# Reading a nanobody interface with a DUF4224 protein

The starting design is a nanobody set against a largely helical site on a DUF4224 domain-containing protein from Xanthomonadaceae.

Target: MIGPVLQFEDLQELCQPGGHPRLATVERWAREQGVRYRYDGRGGIWTTLDALNAAIGLQAANDGTATLTADEVF

Starting nanobody: QVQLVETGGGLVQPGGSLRLSCTASGYSIKNYFMNWVRQAPGKGLEWLSGIMSSGDRTYYVDSVKGRFTISRDNAKNTLYLQMNSLQPDDTAVYFCARYAASPGGGLVDYWGQGTQVTVSS

Computed backbone of the complex, before any changes:
């Protein structure tokens, strides 16, 4: 099951809290983090919360598979 | 510096409720995606819920939808998780986490120390 959708403004907030970076900046950031995304057709990108958490090793879906331990994050 | 401190954990009977708090210092939570993550005994980290600053949009993993409610009080610089209808498999250490880009390339740049929630008869 796919999780919630993060819209362009959500990704802008993650990329630069309190700012509104341009598409090129947000897209570069997403690629650098390994976050899968798609173009929204109106000058931005979107992703899913599952894709975001997968890029950092967190399990967002309730299926009991691979996860990131606290030691790997800290 | 930035610090996140979780409180409000404890022992509760099945069906009970708890309210967790995460108080931040060194920054204002109003500008950040703030999240709750838990780790059950012998298990990995599981993302539960998040609240975006823009429009106060909230997100939940399906297993807690309808039972848990994330909220925040920007004046108190505090994130909350209201947990209702608790069951034994909700037993875990609960962490709050700040999601943001960091100079090191990560998305979660600060974690709290965690607070223990135990649901048992």
């Amino acid at each position: 099951m796919i999780g919630p959708v993060l819209q362009f403004e959500d990704l802008q907030e993650l990329c630069q809290p309190g700012g509104h970076p341009r598409l090129a900046t947000v897209e570069r950031w997403a690629r650098e983090q390994g976050v899968r995304y798609r173009y929204d057709g109106r000058g931005g990108i979107w992703t899913t919360l599952d894709a975001l958490n997968a890029a950092i090793g967190l399990q967002a879906a309730n299926d009991g598979t691979a996860t990131l331990t606290a030691d790997e994050v800290f | 510096q930035v610090q996140l401190v979780e409180t409000g954990g404890g022992l509760v009977q099945p069906g009970g409720s708890l309210r967790l708090s995460c108080t931040a210092s060194g920054y204002s939570i109003k500008n950040y995606f703030m999240n709750w993550v838990r780790q059950a005994p012998g298990k990995g980290l599981e993302w539960l819920s998040g609240i975006m600053s823009s429009g106060d949009r909230t997100y939940y993993v399906d297993s807690v939808k309808g039972r848990f409610t994330i909220s925040r009080d920007n004046a108190k610089n505090t994130l909350y998780l209201q947990m209702n209808s608790l069951q034994p498999d909700d037993t875990a250490v609960y962490f709050c986490a700040r999601y943001a880009a960091s100079p090191g390339g990560g998305l979660v740049d600060y974690w709290g120390q965690g607070t223990q929630v135990t649901v048992s008869s």

Numbering is sequential along each chain. All structures and binding effects here are computed, not measured.

The binder's Phe33, Tyr99 and Leu107 cover a hydrophobic patch formed by target Leu14, Trp29, Leu49, Leu52 and Ile56. CDR2 faces the target's acidic Asp10 and Glu13, while framework residues rest on target Leu58. Each mutant is built from and compared with the current lead, initially this design.

## 1. N31L, Y99R, L107S

Problem: What happens when CDR1 gains a leucine and CDR3 gains an arginine and a serine?

Solution: The mutant is predicted to diminish binding and has no reliable pose. Binder Asn31 only grazes the target, whereas Tyr99 and Leu107 cover target Leu52 and Ile56. Charged or small polar replacements probably suit that greasy surface poorly.

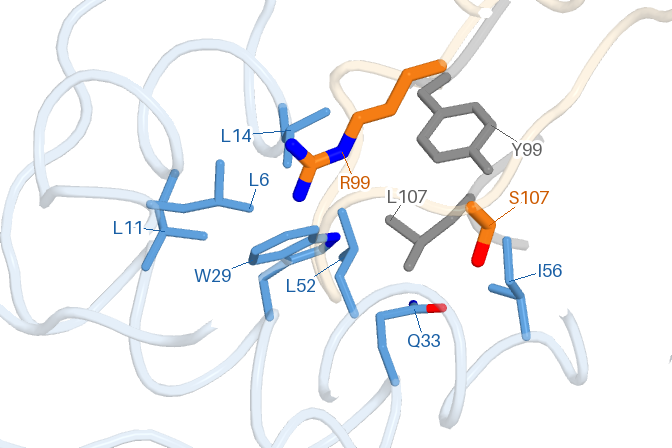
Y99R and L107S are overlaid on the earlier pose near target Trp29, Leu52 and Ile56, with old side chains gray, new ones orange and target residues blue. The close-ups each come from a single predicted structure, whose polar contacts are dashed; the description keeps to bonds found in a majority of the models.

## 2. K30S, A101P, D109A

Problem: How does the binder fare with two charges removed and a proline added to CDR3?

Solution: This combination is predicted to boost binding and becomes the current lead. Pro101 trades alanine's backbone hydrogen bond to target Leu14 and packing on Cys15 and Trp29 for packing on Pro17. Binder Ala109 brushes target Ile56, and position 30 still makes no lasting contact. The pose shifts, bringing binder Asn31 onto target Pro17. Proline may stiffen the loop, but its contribution is not isolated.

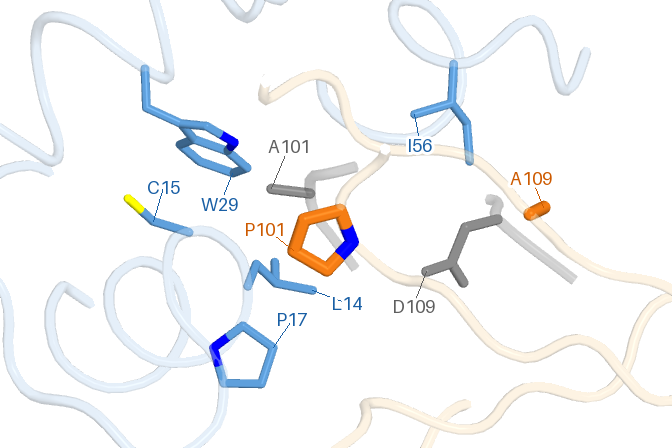
A101P and D109A appear with target Leu14, Pro17 and Ile56.

## 3. F33R, S53R, L107Y

Problem: What follows from arginines in CDR1 and CDR2 plus a tyrosine in CDR3?

Solution: Predicted binding diminishes sharply, leaving the pose uncertain. In the current lead, Ser53 hydrogen-bonds to target Glu13, while Phe33 and Leu107 share target Leu14. Burying a charge and a bulkier ring there may outweigh any attraction between binder Arg53 and the acidic surface.

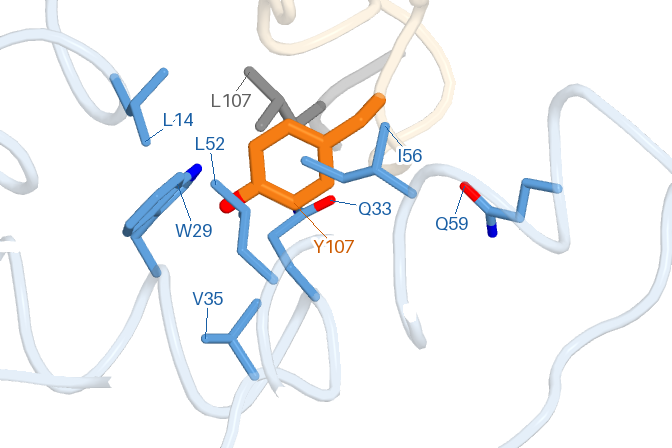
L107Y is shown among target Trp29, Gln33, Leu52 and Ile56.

## 4. G55T

Problem: What does a threonine do in place of this CDR2 glycine?

Solution: It is predicted to diminish binding. Unlike glycine, Thr55 packs against target Glu9, but the pose moves. Binder Asn31 and Tyr32 lose target Pro17, and binder Arg57 loses its packing on Glu9. The local gain apparently costs more elsewhere.

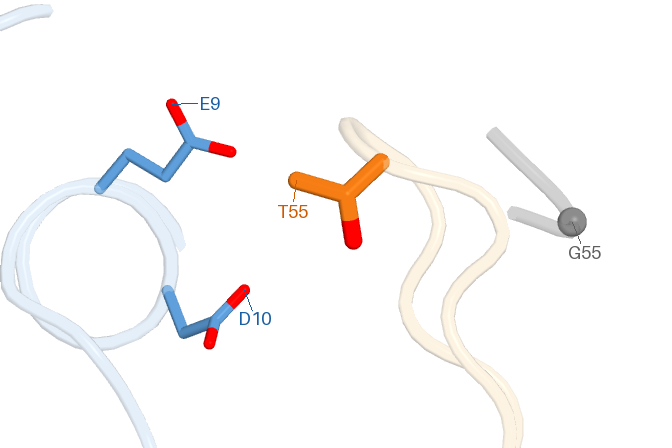
G55T is shown near target Glu9 and Asp10, with the old binder overlaid on the new pose.

## 5. F33Y

Problem: How much does adding a hydroxyl to this CDR1 ring matter?

Solution: The substitution is predicted to diminish binding greatly, and no dependable pose emerges. Binder Phe33 lies against target Leu14 and Leu49, where a hydroxyl probably finds neither room nor a hydrogen-bond partner.

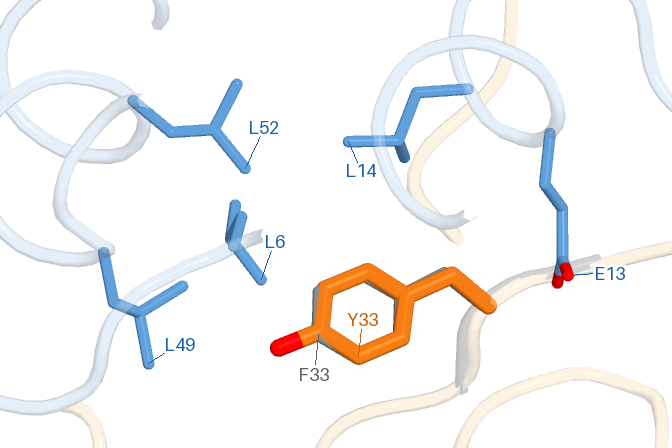
F33Y appears beside target Leu14, Leu49 and Leu52.

## 6. F33Y, Y99E

Problem: What if that tyrosine comes with a glutamate in CDR3?

Solution: Modelled binding again diminishes steeply, without a trustworthy pose. Glutamate replaces a ring that covers target Leu52 and Ile56 and hydrogen-bonds to Asn53. Charge seems ill suited there, although F33Y alone could account for the result.

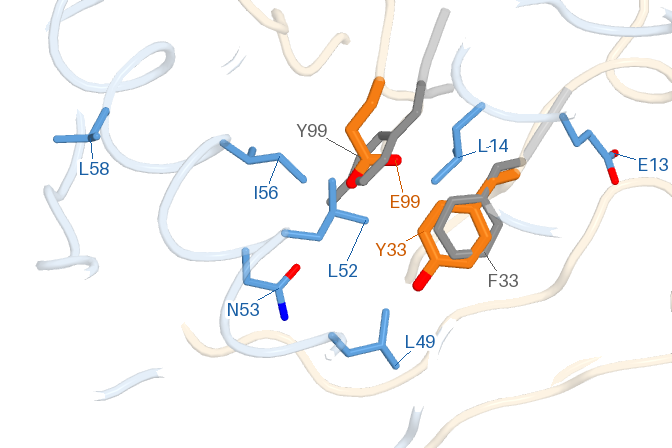
Y99E and F33Y are drawn with target Leu14, Leu49, Asn53 and Ile56.

## 7. Y99A, G106V

Problem: How does shrinking one CDR3 residue while enlarging another play out?

Solution: The pair is predicted to diminish binding severely, and the binder cannot be placed with confidence. Alanine lacks tyrosine's reach toward target Leu52, Asn53 and Ile56, while valine adds bulk where glycine skims target Gln33. Either could be responsible.

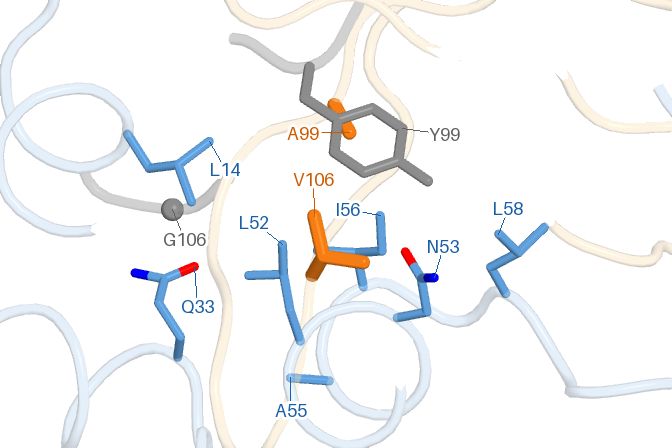
G106V and Y99A are overlaid on the earlier pose near target Gln33, Asn53 and Ile56.

## 8. A100G

Problem: What comes of removing a methyl group from CDR3?

Solution: Predicted binding gets a boost, making this the current lead. Ala100 has no stable contact, and Gly100 only grazes target Leu14. Elsewhere, binder Asn31, Phe33 and Leu107 gain packing on target Gly18, Leu52 and Gln33 respectively, though Leu107 leaves Leu14. Glycine's backbone freedom may let its neighbours settle.

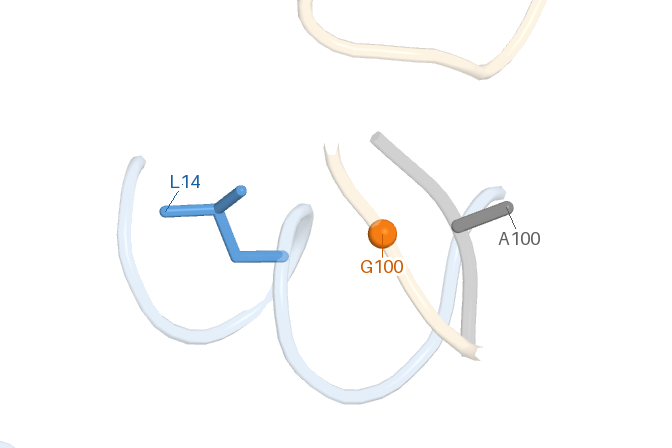
A100G is shown next to target Leu14.

## 9. G55T

Problem: How does this CDR2 substitution behave with Gly100 in place?

Solution: Once more, it is predicted to diminish binding. Thr55 brushes target Glu9 and Asp10, and binder Ser54 gains hydrogen bonds to Glu13. However, binder Asn31 loses target Pro17 and Gly18, and Trp47 loses target Leu58. Both attempts suggest that this loop prefers glycine.

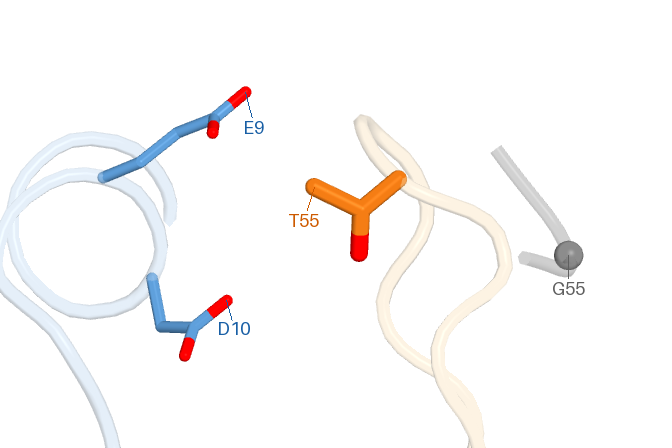
G55T appears by target Glu9 and Asp10, with the old binder superimposed on the new pose.

## 10. S53A, P101V, P103E

Problem: What results when CDR2 loses a hydroxyl and CDR3 loses both prolines?

Solution: Binding is expected to diminish. Ala53 keeps the backbone hydrogen bond to target Glu13 but loses the side-chain one. Val101 reaches target Trp29 as well as Pro17, yet binder Asn31 and Tyr32 slip off Pro17. Position 103 stays out of contact. A looser CDR3 is one possible cause.

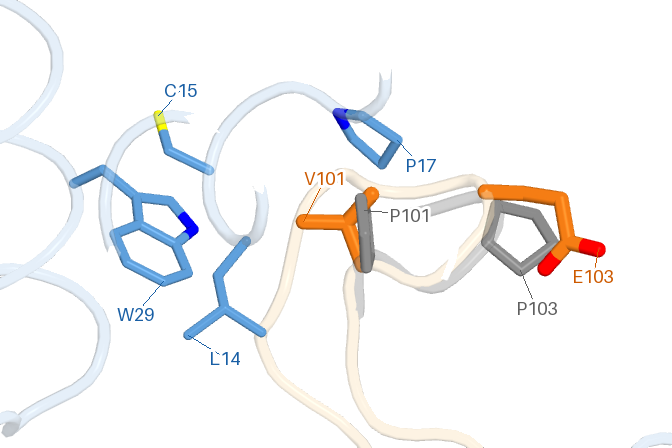
P101V and P103E are drawn with target Pro17 and Trp29.

## 11. S53M, G106F

Problem: What do larger hydrophobic side chains do at these CDR2 and CDR3 positions?

Solution: Together they are predicted to diminish binding. Met53 exchanges hydrogen bonds to target Glu13 for packing on Glu13 and Leu14, while Phe106 merely skims target Glu32 and Gln33. The pose shifts, perhaps to fit the bulk, and binder Arg57 loses its salt bridge to Glu13.

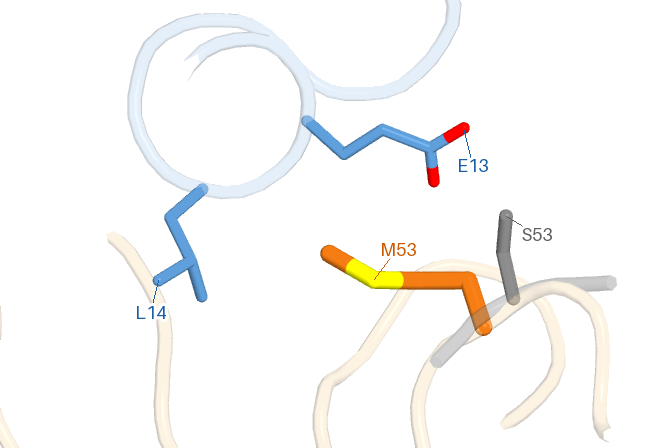
S53M is shown with target Glu13 and Leu14.

## 12. M52V, P101N

Problem: How do a branched CDR2 residue and a polar CDR3 residue fare together?

Solution: Computed binding diminishes markedly. Asn101 leaves target Pro17 and hydrogen-bonds to Leu14, Cys15 and Trp29, but the shorter Val52 hardly reaches target Asp10 and Glu13, where methionine packs. Binder Phe33 also loses target Leu52. The new hydrogen bonds apparently fail to repay the lost packing.

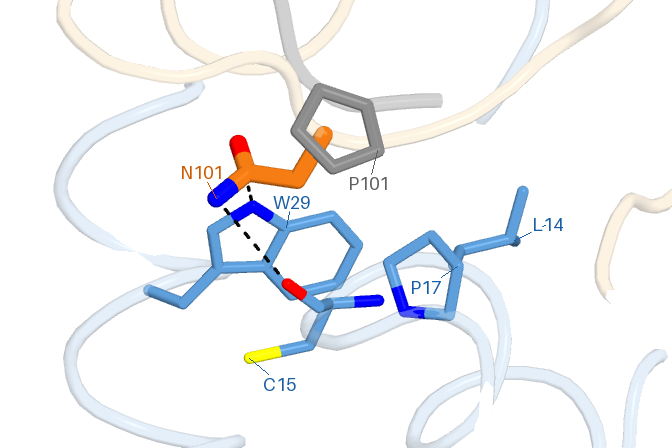
P101N appears among target Leu14, Cys15, Pro17 and Trp29.

## 13. M52R, R57N, Y59M

Problem: What if CDR2's arginine is relocated and a tyrosine becomes methionine?

Solution: This is predicted to diminish binding heavily, with no convincing pose. In the current lead, Met52 lies against target Asp10 and Glu13, Arg57 forms salt bridges with both and with Glu9, and Tyr59 hydrogen-bonds to Asp10. An arginine at 52 seemingly cannot replace that network.

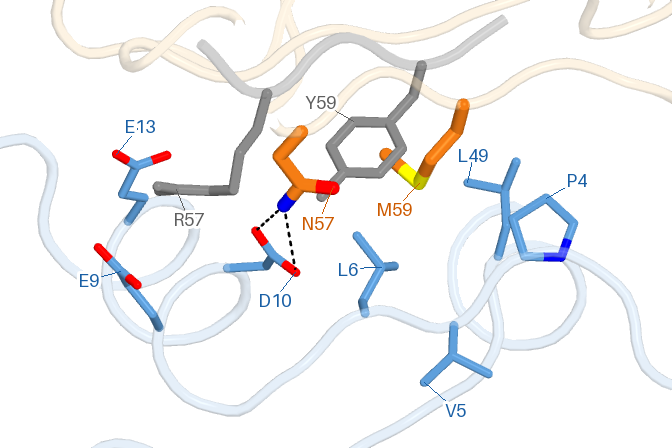
Y59M and R57N are shown with target Pro4, Glu9, Asp10 and Glu13.

## 14. S53G, V108T

Problem: What is the effect of a glycine in CDR2 and a threonine in CDR3?

Solution: The mutant is predicted to boost binding and takes over as the current lead. Gly53 gives up serine's hydrogen bonds to target Glu13, but binder Ser54 now bonds to it. Thr108, like valine, makes no persistent contact. Binder Gly106 gains a backbone hydrogen bond to target Trp29, and framework Glu46 meets target Ala61. Either substitution might help the loops adjust.

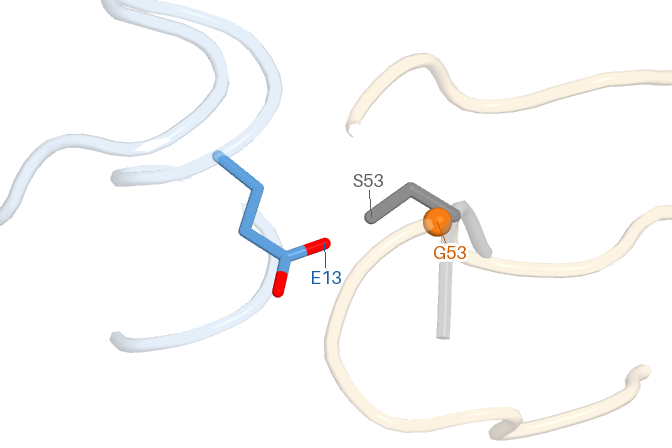
S53G is drawn beside target Glu13.

## 15. L107I

Problem: What happens when this CDR3 leucine becomes its isomer?

Solution: Predicted binding diminishes drastically. Ile107 keeps target Trp29, Gln33 and Ile56 but swaps Leu52 for Leu14. Branching nearer the backbone may fit less well, though the contacts hardly explain so large an effect.

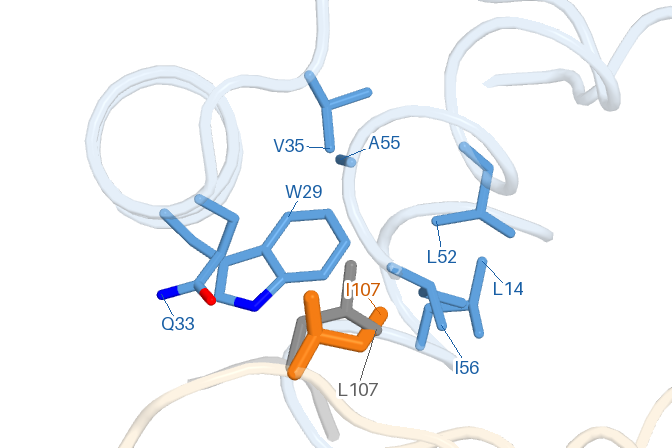
L107I appears among target Leu14, Trp29, Leu52 and Ile56.

## 16. N31Y, Y99F

Problem: What follows when CDR1 gains a ring and CDR3 loses a hydroxyl?

Solution: These substitutions are predicted to diminish binding substantially. Tyr31 retains asparagine's contacts with target Pro17 and Gly18. Phe99 keeps target Ile56 but loses Leu52 and the hydrogen bond to Asn53, which implicates the hydroxyl without isolating it.

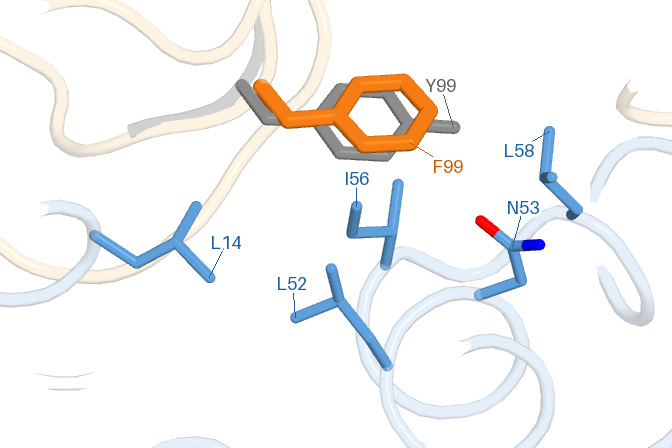
Y99F is shown with target Leu52, Asn53 and Ile56.

## What the target wants

Mutant 14 is the overall best, with a confidently modelled interface and far better predicted binding than the start. It carries K30S, S53G, A100G, A101P, V108T and D109A.

Final nanobody: QVQLVETGGGLVQPGGSLRLSCTASGYSISNYFMNWVRQAPGKGLEWLSGIMGSGDRTYYVDSVKGRFTISRDNAKNTLYLQMNSLQPDDTAVYFCARYGPSPGGGLTAYWGQGTQVTVSS

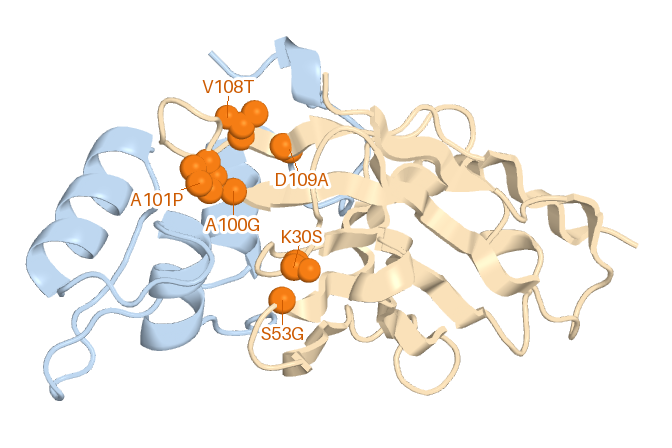
The final complex shows the target in pale blue, the binder in pale orange and the substituted side chains as orange spheres.

The predictions favor closely fitted hydrophobic side chains on the target's leucine-rich patch: phenylalanine at binder position 33, leucine at 107 and tyrosine at 99, whose hydroxyl reaches target Asn53. Target Glu9, Asp10 and Glu13 are best met by the binder's positive Arg57, hydrogen-bonding Ser54 and Tyr59, and long Met52. Binder Asn31, Tyr32 and Pro101 gather around target Pro17, while framework Val37, Leu45 and Trp111 cover target Leu58.

Beside these anchors, the predictions favor glycine at 55 and 100, and possibly at 53 and 106. They disfavor even conservative changes such as F33Y and L107I. Combined mutants also suggest avoiding charge on the hydrophobic patch, bulk at 53 and 106, and new contacts that displace existing ones.